# Fitting an antibody to a surface of mixed charges

A protein surface that mixes arginines, acidic residues and patches of nonpolar atoms poses an awkward problem. A binder has to cover the nonpolar parts without stranding a charge away from water, and a side chain that attracts one neighbor may repel the next. Our site, on a pyridoxamine 5'-phosphate oxidase N-terminal domain-containing protein from the Terrabacteria group, is such a surface. The binder is an antibody Fv. None of its variants was made or tested, so all structures and binding outcomes are predictions.

Target: MSYTFNDPAIQNFLADGTRTGHLAYTASDGRPLTVPIWFVVDGDRLAFNTGATTAKARAMQRDPRVALCVDLQEPPYGFVTVQGAVELSDDLSEVARIAAACGGRYMGADRAEEFGARNGVPGELVVWITPTKVIAQLDATA

Starting antibody: VH: QVQLQESGAELVRPGASVKLSCKASGYKSTFSFTNWVKQRPGQGLEWIGNIFLKDGDTNYNQKFKDKATLTVDKSSNTAYIQLSSPTSEDSAVYYCTRRHDRGLYWGQGTTLTVSA VL: DIQLTQSPALMSASPGEKVTMTCSASSSITFIYWYQQKPRSSPKPWIYLTSKLASGVPARFSGSGSGTSYSLTISSMEAEDAATYYCQQQNINRMTFGGGTKLELK

In silico complex, binder last:
């Protein structure tokens, strides 16, 4: 079964609860790197924040290819991997909007404004992932 | 909507330095590169180099490193290309571009004519 | 540097014909971008991330490929599709374009 990013089953899996994303990106020397991130679904893209001076930000600017894996740690051990390309921006209104969305998702809706104000500041970026391929197995025990 | 407005057509004598500009509107990010591309009449597209708006960091095609100098004024969201010692080989349309999520967005082009 | 070689350099097609043009990379790349250029106009984004259509591009266009081999296809040629098409790969340190495919109405 082939999925697209806009399939409701995929959108719901990625947006459900506080599931963190495991972001894979390429270091400047070609090494594969992976880190956990807070992210949100932002229309037909995924979005997260990172600092402009981080190694991750510079690496993704240099090579925009990424993958984000989200999985379940209990039965049915389903997973979704989104492969895509990133765009980075220091547009402060967008940085703040995504910071609030991530804070609200992972720390509670009543804290969205707090995280927007705290992390929606100069020196921070928003990163959008435009999906190019989705690999998913929503029930890995079948 | 991103728009890139380039400076007007130029006619210069050989050796007279020239500076072309590219101003972006509808584009609020400074975390981006402006690219410059040359196209001679009836020919293809040649990348000259780019410049990062936020800090002025540059990358040049080695063919153009002694011909072109790229600068920015981030307060006006404007990028510049200066061509030193122009010759008839420099007569071309010069485009500025910015990467956006759907590829390169292009200015309208500036025609440079270097008189013989 | 990654060299992009477009084939053919020049082609013509009658209305209704299927058109396919190719872009070959000297080494493996992940994404290709396509631009349409008409005379006295700047290039326009046409296909991005290999297969996604830019805004306003008719559904008769498609892009495909992987590795070193990429193509742009028009399922049914229309007069307005006559233009030059360029492929492009993005590397912030060294961007490269293919030589172009000029598509003429027959």
């Amino acid at each position: 079964m082939s999925y697209t990013f806009n399939d409701p089953a995929i959108q719901n899996f990625l947006a459900d609860g506080t599931r963190t994303g495991h972001l894979a990106y390429t270091a400047s020397d070609g090494r594969p790197l992976t880190v956990p991130i807070w992210f949100v679904v932002d229309g037909d893209r995924l979005a997260f924040n990172t600092g402009a001076t981080t190694a991750k930000a510079r690496a993704m600017q240099r090579d925009p290819r990424v993958a984000l894996c989200v999985d379940l740690q209990e039965p049915p051990y389903g997973f979704v991997t989104v492969q895509g390309a990133v765009e980075l921006s220091d547009d402060l209104s967008e940085v703040a909007r995504i910071a609030a969305a991530c804070g609200g998702r992972y720390m509670g809706a009543d804290r969205a404004e707090e995280f927007g104000a705290r992390n929606g500041v100069p020196g921070e970026l928003v990163v959008w992932i435009t999906p190019t391929k989705v690999i998913a197995q929503l029930d890995a025990t079948a | 909507q991103v728009q890139l407005q380039e400076s007007g057509a130029e006619l210069v004598r050989p050796g007279a330095s020239v500076k072309l500009s590219c101003k972006a509107s509808g584009y609020k990010s400074t975390f981006s590169f402006t690219n410059w591309v040359k196209q001679r009449p009836g020919q293809g597209l040649e990348w000259i180099g780019n410049i990062f708006l936020k800090d002025g960091d540059t990358n040049y095609n080695q063919k153009f490193k002694d011909k072109a100098t790229l600068t920015v004024d981030k307060s006006s969201n404007t990028a510049y290309i200066q061509l030193s010692s122009p010759t008839s080989e420099d007569s071309a349309v010069y485009y500025c571009t910015r990467r956006h999520d759907r590829g390169l967005y292009w200015g309208q082009g500036t025609t440079l004519t270097v008189s013989a | 540097d990654i060299q992009l070689t477009q084939s053919p350099a020049l082609m013509s097609a009658s209305p209704g014909e299927k058109v396919t043009m190719t872009c070959s990379a000297s080494s493996s790349i992940t994404f290709i971008y396509w631009y349409q250029q008409k005379p006295r106009s700047s290039p326009k984004p046409w296909i991005y991330l290999t297969s996604k259509l830019a805004s306003g591009v008719p559904a008769r266009f498609s892009g495909s490929g992987s590795g070193t081999s990429y193509s742009l296809t028009i399922s049914s040629m229309e007069a307005e599709d006559a233009a030059t098409y360029y492929c492009q790969q993005q590397n912030i340190n060294r961007m490269t374009f293919g030589g172009g495919t000029k598509l003429e109405l027959k």

Numbering is sequential along each chain rather than by an antibody scheme. Binder residues carry VH or VL, and unprefixed residues belong to the target.

At the start, CDR-H1 lies along target residues L88 to D91, and CDR-H3 reaches the strand residues R45 and E87. The light chain covers R65, A85, T130 and T132, and both chains meet the helix bearing Q61 and R62. In each round, a script makes substitutions in the best design so far, the parent.

## The helix and nearby arginines

Round 1. If VL I92→Q is introduced, the prediction is better binding. The isoleucine, in CDR-L3, rests against Q61 and R62. Glutamine hydrogen-bonds to R62, and their backbones also pair. Elsewhere, VH D55 gains a salt bridge to R58. These polar links plausibly outweigh the lost packing, and the variant becomes the parent.

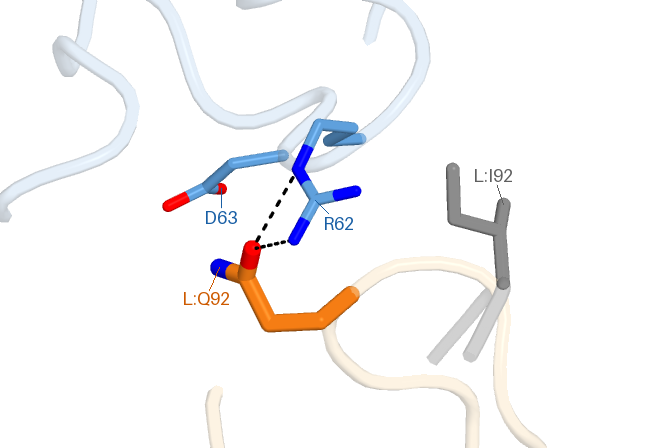
VL I92→Q beside R62 and D63, with the old binder laid onto the new pose, the old side chain gray, the new one orange and target residues blue. Here and below, any dashes link polar atoms that lie close in one sampled model; the text follows the consensus of the predictions, so the two can differ.

Round 2. The computed effect of VH S32→T/VH F33→R/VL T30→D, judged against the parent, is an improvement. In CDR-L1, aspartate keeps threonine's contact with R65 and adds a salt bridge. In CDR-H1, VH R33 replaces packing against Q61 with a hydrogen bond, though it sits near the similarly charged R58. VH position 32 has no lasting contact either way. The new charge pair is an appealing explanation, but no substitution is isolated. All three carry forward.

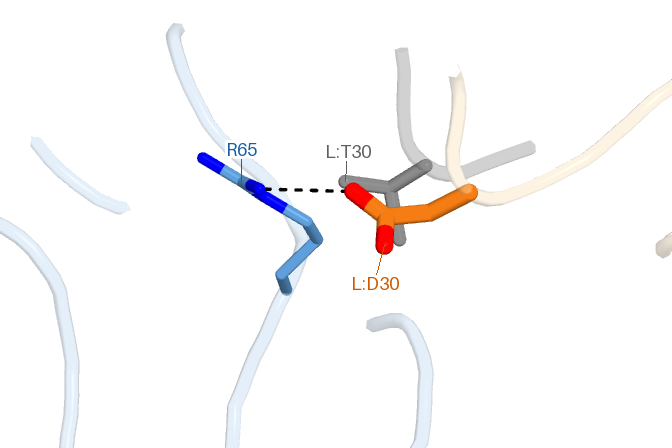
VL T30→D beside R65.

## The second loops and CDR-H3

Round 3. The VH F52→Q/VH D55→E/VL K52→F variant is predicted to bind more weakly than the parent. In CDR-H2, glutamine only grazes Q61, where phenylalanine packs, and glutamate loses aspartate's salt bridge to R58. Keeping a charge does not guarantee keeping its partner. In CDR-L2, phenylalanine lies against T132, giving up lysine's contact with T130 and its hydrogen bond to the P131 backbone. The parent stays.

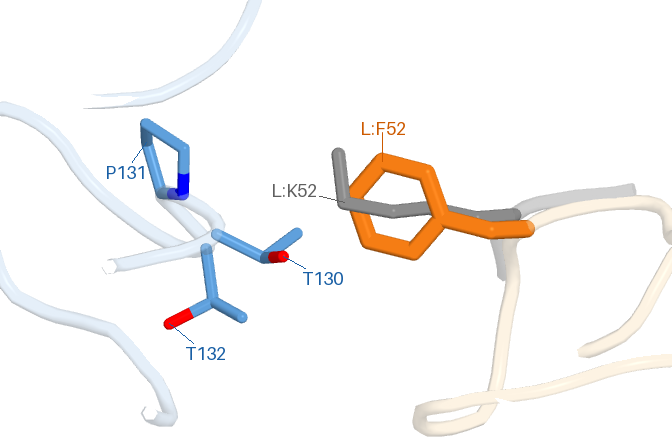
VL K52→F with T130, P131 and T132.

Round 4. From what the model says, VH R33→S/VH D101→Y/VL D30→T likely diminishes binding sharply. Serine loses the hydrogen bond to Q61, and threonine loses the salt bridge to R65. In CDR-H3, tyrosine spreads over R45, E87 and T130 but cannot reproduce aspartate's salt bridge to R45. The added packing seems a poor exchange for these combined losses, and the variant is dropped.

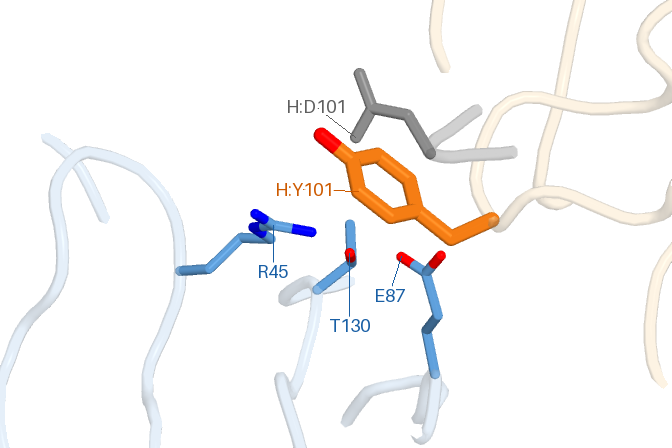
VH D101→Y with R45, E87 and T130, the old binder laid onto the new pose.

## The strand surface under CDR-L2

Round 5. The substitution is VL L49→T, and the predicted hold on the target is much looser. Leucine spans A85, T130 and T132, whose methyl groups offer a small nonpolar platform. The shorter threonine reaches only T132, and VL K52 also slips off T130. Poorer coverage of the platform is the likely cost, so leucine stays.

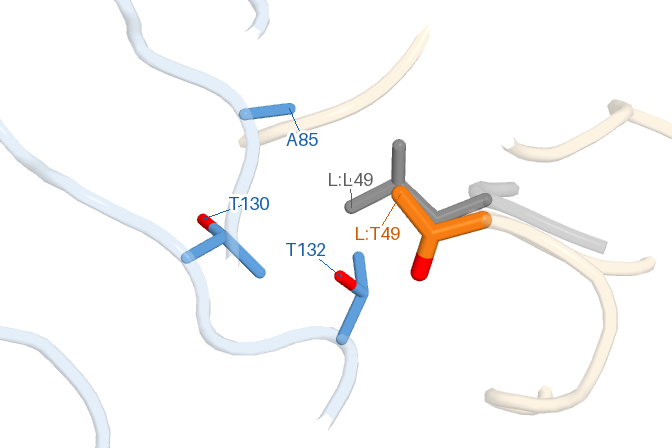
VL L49→T with A85, T130 and T132.

Round 6. If VL L49→H is introduced, binding is expected to suffer badly. Histidine retains only T130, and new hydrogen bonds from CDR-H3 to V86 and T130 do not rescue the design. With both a small polar side chain and a polar ring falling short, this spot appears to favor leucine's shape and greasiness. The parent is unchanged.

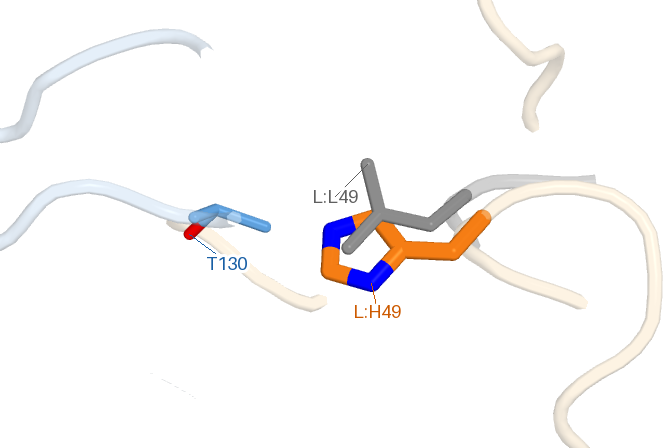
VL L49→H beside T130, the old binder laid onto the new pose.

## Around Q61 and R62

Round 7. The modelled effect of VL D30→E/VL Y48→K/VL N93→Q is a reduction in binding. Glutamate preserves the salt bridge to R65, and the framework lysine loses only tyrosine's faint touch on T130. In CDR-L3, asparagine's hydrogen bond to Q61 gives way to a glutamine that bonds to the Q61 backbone and leans on R62. VH D101 loses its backbone hydrogen bond to E87. These modest shifts reveal no clear culprit, and none of the substitutions is kept.

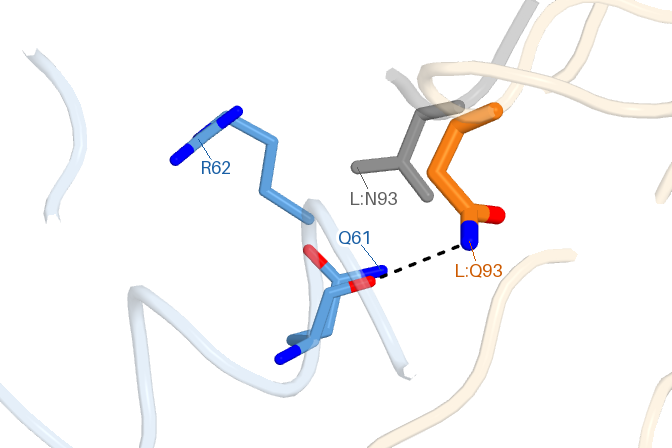
VL N93→Q with Q61 and R62.

Round 8. The VH F31→W/VH N59→Y/VL K52→F/VL Q92→L variant is a stronger predicted binder than the parent. Tryptophan occupies the same pocket as phenylalanine, lined by A52, A57, Q61, L88, D90 and L125, and may fill it more completely. VL L92 extends glutamine's packing on R62 to D63. VH Y59 brushes R62, while VL F52 trades lysine's contacts for a light touch on P131 and T132.

Elsewhere, VH R102 gains contact with T130, while the salt bridge from VH K54 to D90 and the hydrogen bond from VH D101 to E87 disappear. Better packing may compensate, but the credit belongs to the group, and all four substitutions enter the new parent.

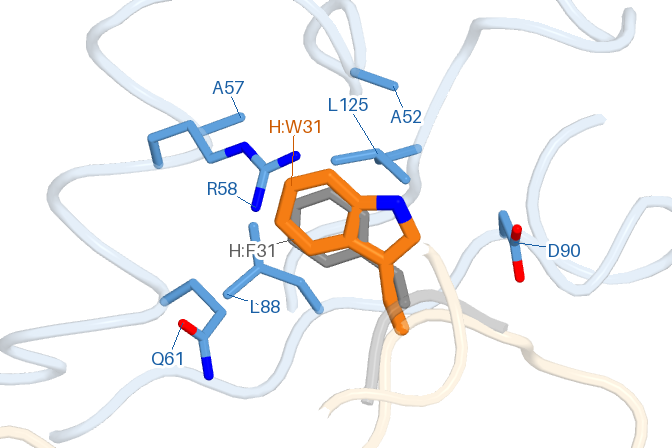
VH F31→W among A52, A57, R58, Q61, L88, D90 and L125.

Round 9. According to the model, VH W31→Y/VH R33→Y/VH F52→L/VL N93→A likely weakens binding greatly. VH Y31 makes a backbone hydrogen bond with Q61 but loses A57 and L88. VH Y33 and VL A93 give up hydrogen bonds to Q61 for packing on the helix, which VH L52 only skims. The whole pose shifts, and CDR-H1 loses contacts along S89 to D91. Disturbing so many partners of Q61 may unseat the antibody. The parent stands.

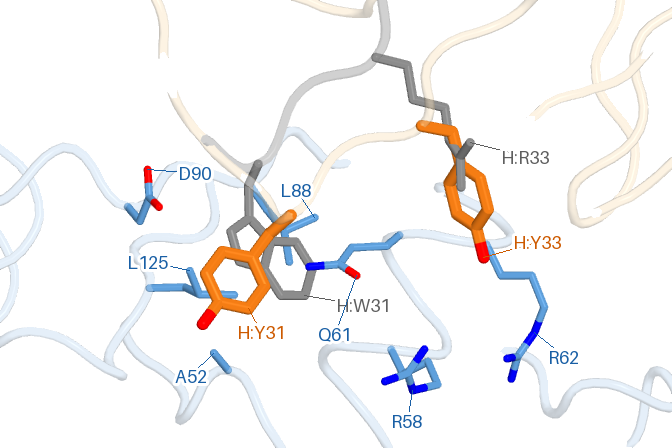
VH W31→Y/VH R33→Y with A52, R58, Q61, R62, L88, D90 and L125.

## CDR-H3 and CDR-H1 along the strands

Round 10. With VH K28→I/VH R102→Y/VL L49→Q, the computed hold is far looser. In the parent, VH R102 of CDR-H3 forms a salt bridge with D44, lies against T130 and the like-charged R45, and makes a backbone hydrogen bond to E87. Tyrosine merely grazes D44. Isoleucine loses lysine's contact with D91, and VL Q49 keeps only T132, echoing the other polar replacements there. Any of these could contribute, and all are discarded.

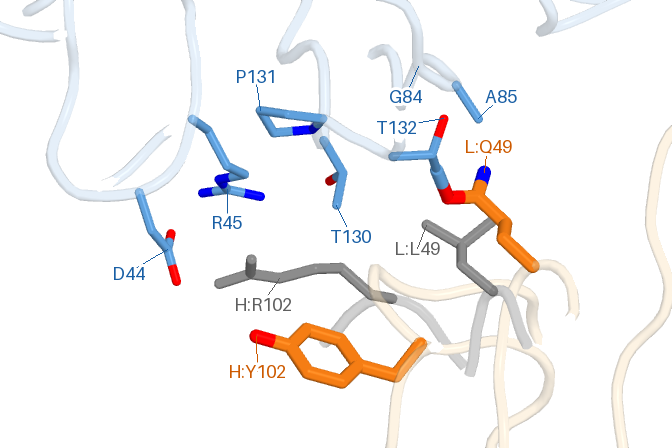
VH R102→Y/VL L49→Q with D44, R45, G84, A85, T130, P131 and T132.

Round 11. If VH S29→N/VH W31→L/VL F31→Y/VL L92→F is introduced, the predicted verdict is severe impairment. Both light-chain replacements keep their predecessors' partners. Asparagine bonds to the backbone of L88 and D90 but lacks serine's additional bond to D90. VH L31 no longer reaches A52, A57 or Q61, and VH R33, VH F52 and VL N93 all let go of Q61. An underfilled pocket is a reasonable suspect, though unproven. The parent remains.

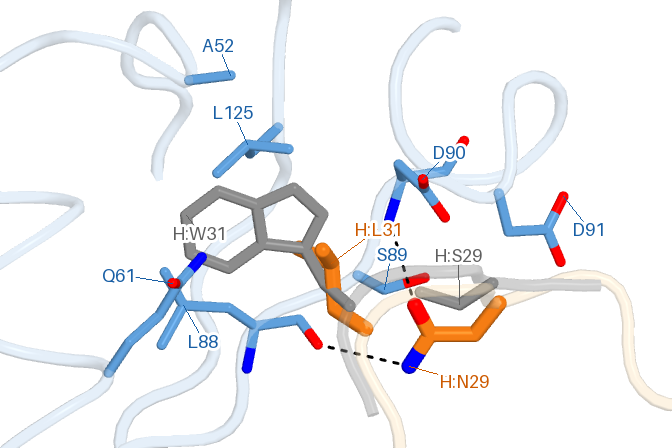
VH W31→L/VH S29→N with A52, Q61, L88 to D91 and L125.

Round 12. The expected effect of VH K28→S/VH R33→S/VH R102→S is a large reduction in binding. In place of the long basic side chains, the serines lose D91, scarcely reach Q61 and abandon the network around D44, respectively. Reach and charge go together here, so either could matter. A new salt bridge from VH D57 to R58 is apparently too little compensation, and the variant is set aside.

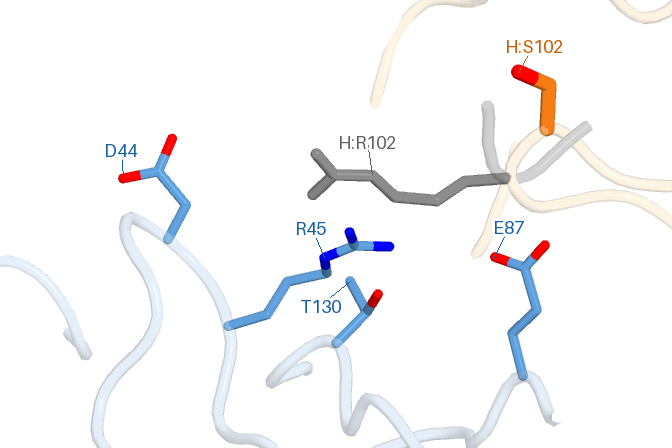
VH R102→S with D44, R45, E87 and T130.

## CDR-L3 beside R62 and D63

Round 13. The VL L92→W variant is modelled as a weaker binder than the parent. Tryptophan lies against R62 and D63 just as leucine does, so the contacts do not explain the difference. The extra bulk finds no new partner, and leucine stays.

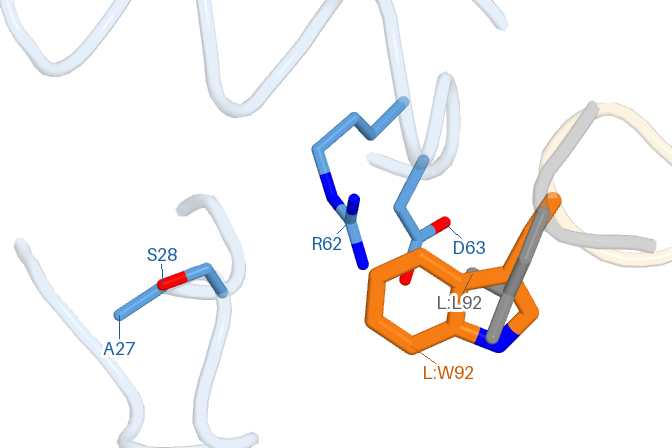
VL L92→W with target residues A27, S28, R62 and D63.

Round 14. The model suggests that VH S29→H/VH D55→L/VL Y48→K/VL L92→I greatly diminishes binding. Histidine touches S89 and W128 but forfeits serine's hydrogen bonds to D90, and neighboring VH T30 loses its backbone bond there too. VH L55 cannot form the salt bridge to R58. VL I92 leaves R62 and only brushes D63 and R65, while VL K48 again finds no partner. The polar losses probably matter, even though VH K54 regains D90. Nothing carries forward.

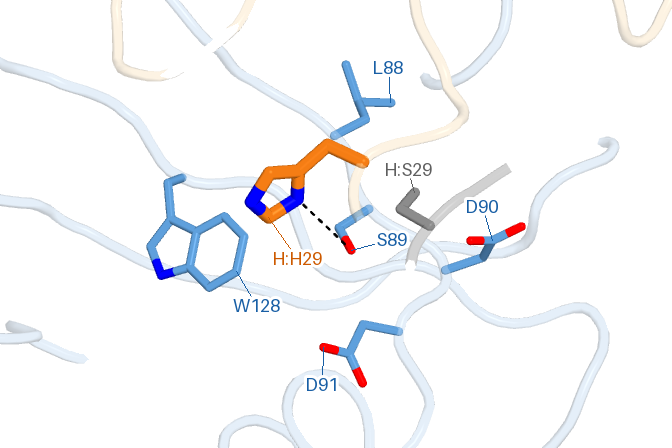
VH S29→H with L88 to D91 and W128.

## The CDR-H1 pocket and the charged patches

Round 15. The substitution is VH W31→R, and the predicted hold is much looser. The model finds no reliable binding arrangement, so there are no new contacts to interpret. A likely reason is that arginine brings a charge to a largely nonpolar pocket while removing the broad ring that fills it. Tryptophan stays.

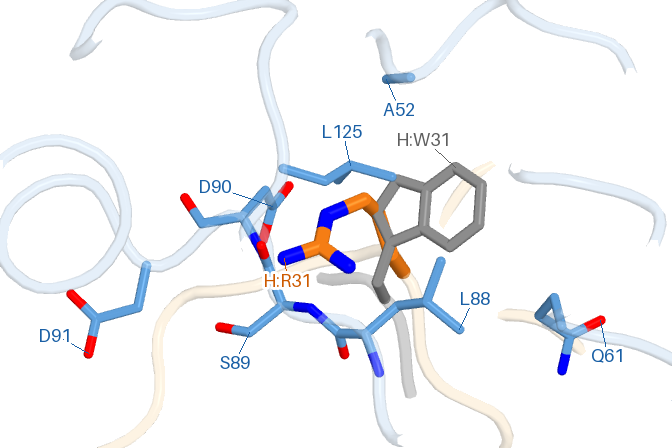
VH W31→R with A52, Q61, L88 to D91 and L125, the variant laid onto the parent's pose.

Round 16. If VH R33→K/VH R102→Q/VL D30→N/VL F52→K is introduced, computed binding falls steeply. VH K33 keeps its charge but loses the hydrogen bond to Q61. VH Q102 has no lasting contact, and VL N30 touches R65 without a salt bridge. Restoring VL K52 recovers its contacts with T130 and P131, which seemingly cannot offset the losses. The parent is retained.

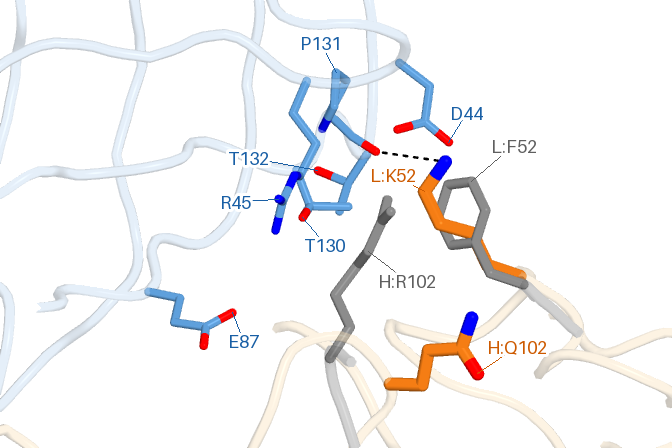
VH R102→Q/VL F52→K with D44, R45, E87, T130, P131 and T132.

## The whole interface

The best design is the one from round 8, with a confidently modelled interface and far better predicted binding than the start. It carries VH F31→W/VH S32→T/VH F33→R/VH N59→Y and VL T30→D/VL K52→F/VL I92→L.

Final antibody: VH: QVQLQESGAELVRPGASVKLSCKASGYKSTWTRTNWVKQRPGQGLEWIGNIFLKDGDTYYNQKFKDKATLTVDKSSNTAYIQLSSPTSEDSAVYYCTRRHDRGLYWGQGTTLTVSA VL: DIQLTQSPALMSASPGEKVTMTCSASSSIDFIYWYQQKPRSSPKPWIYLTSFLASGVPARFSGSGSGTSYSLTISSMEAEDAATYYCQQQNLNRMTFGGGTKLELK

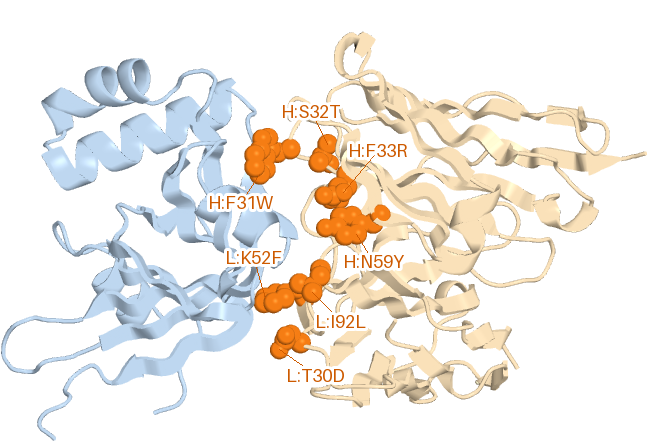
The final complex, with the target pale blue, the binder pale orange and side chains that differ from the start as orange spheres.

The predictions favor nonpolar anchors on both chains: a large aromatic, tryptophan here, at VH 31 in the pocket by L88 and L125, and leucine at VL 49 across A85, T130 and T132. Single substitutions argue against arginine in the pocket and polar residues on the platform. At VL 92, glutamine outperforms isoleucine, and leucine outperforms the bulkier tryptophan.

Around these anchors, the favored designs pair VL D30 with R65, VH D55 with R58 and VH R102 with D44. They place hydrogen bonds from VH R33 and VL N93 on Q61, and from the small hydroxyl residues VH S29 and VH T30 on D90. The evidence for these comes from grouped substitutions and is less direct. Still, the predictions argue for keeping both the charge and the reach of these partners, and against trading them for side chains that only add packing.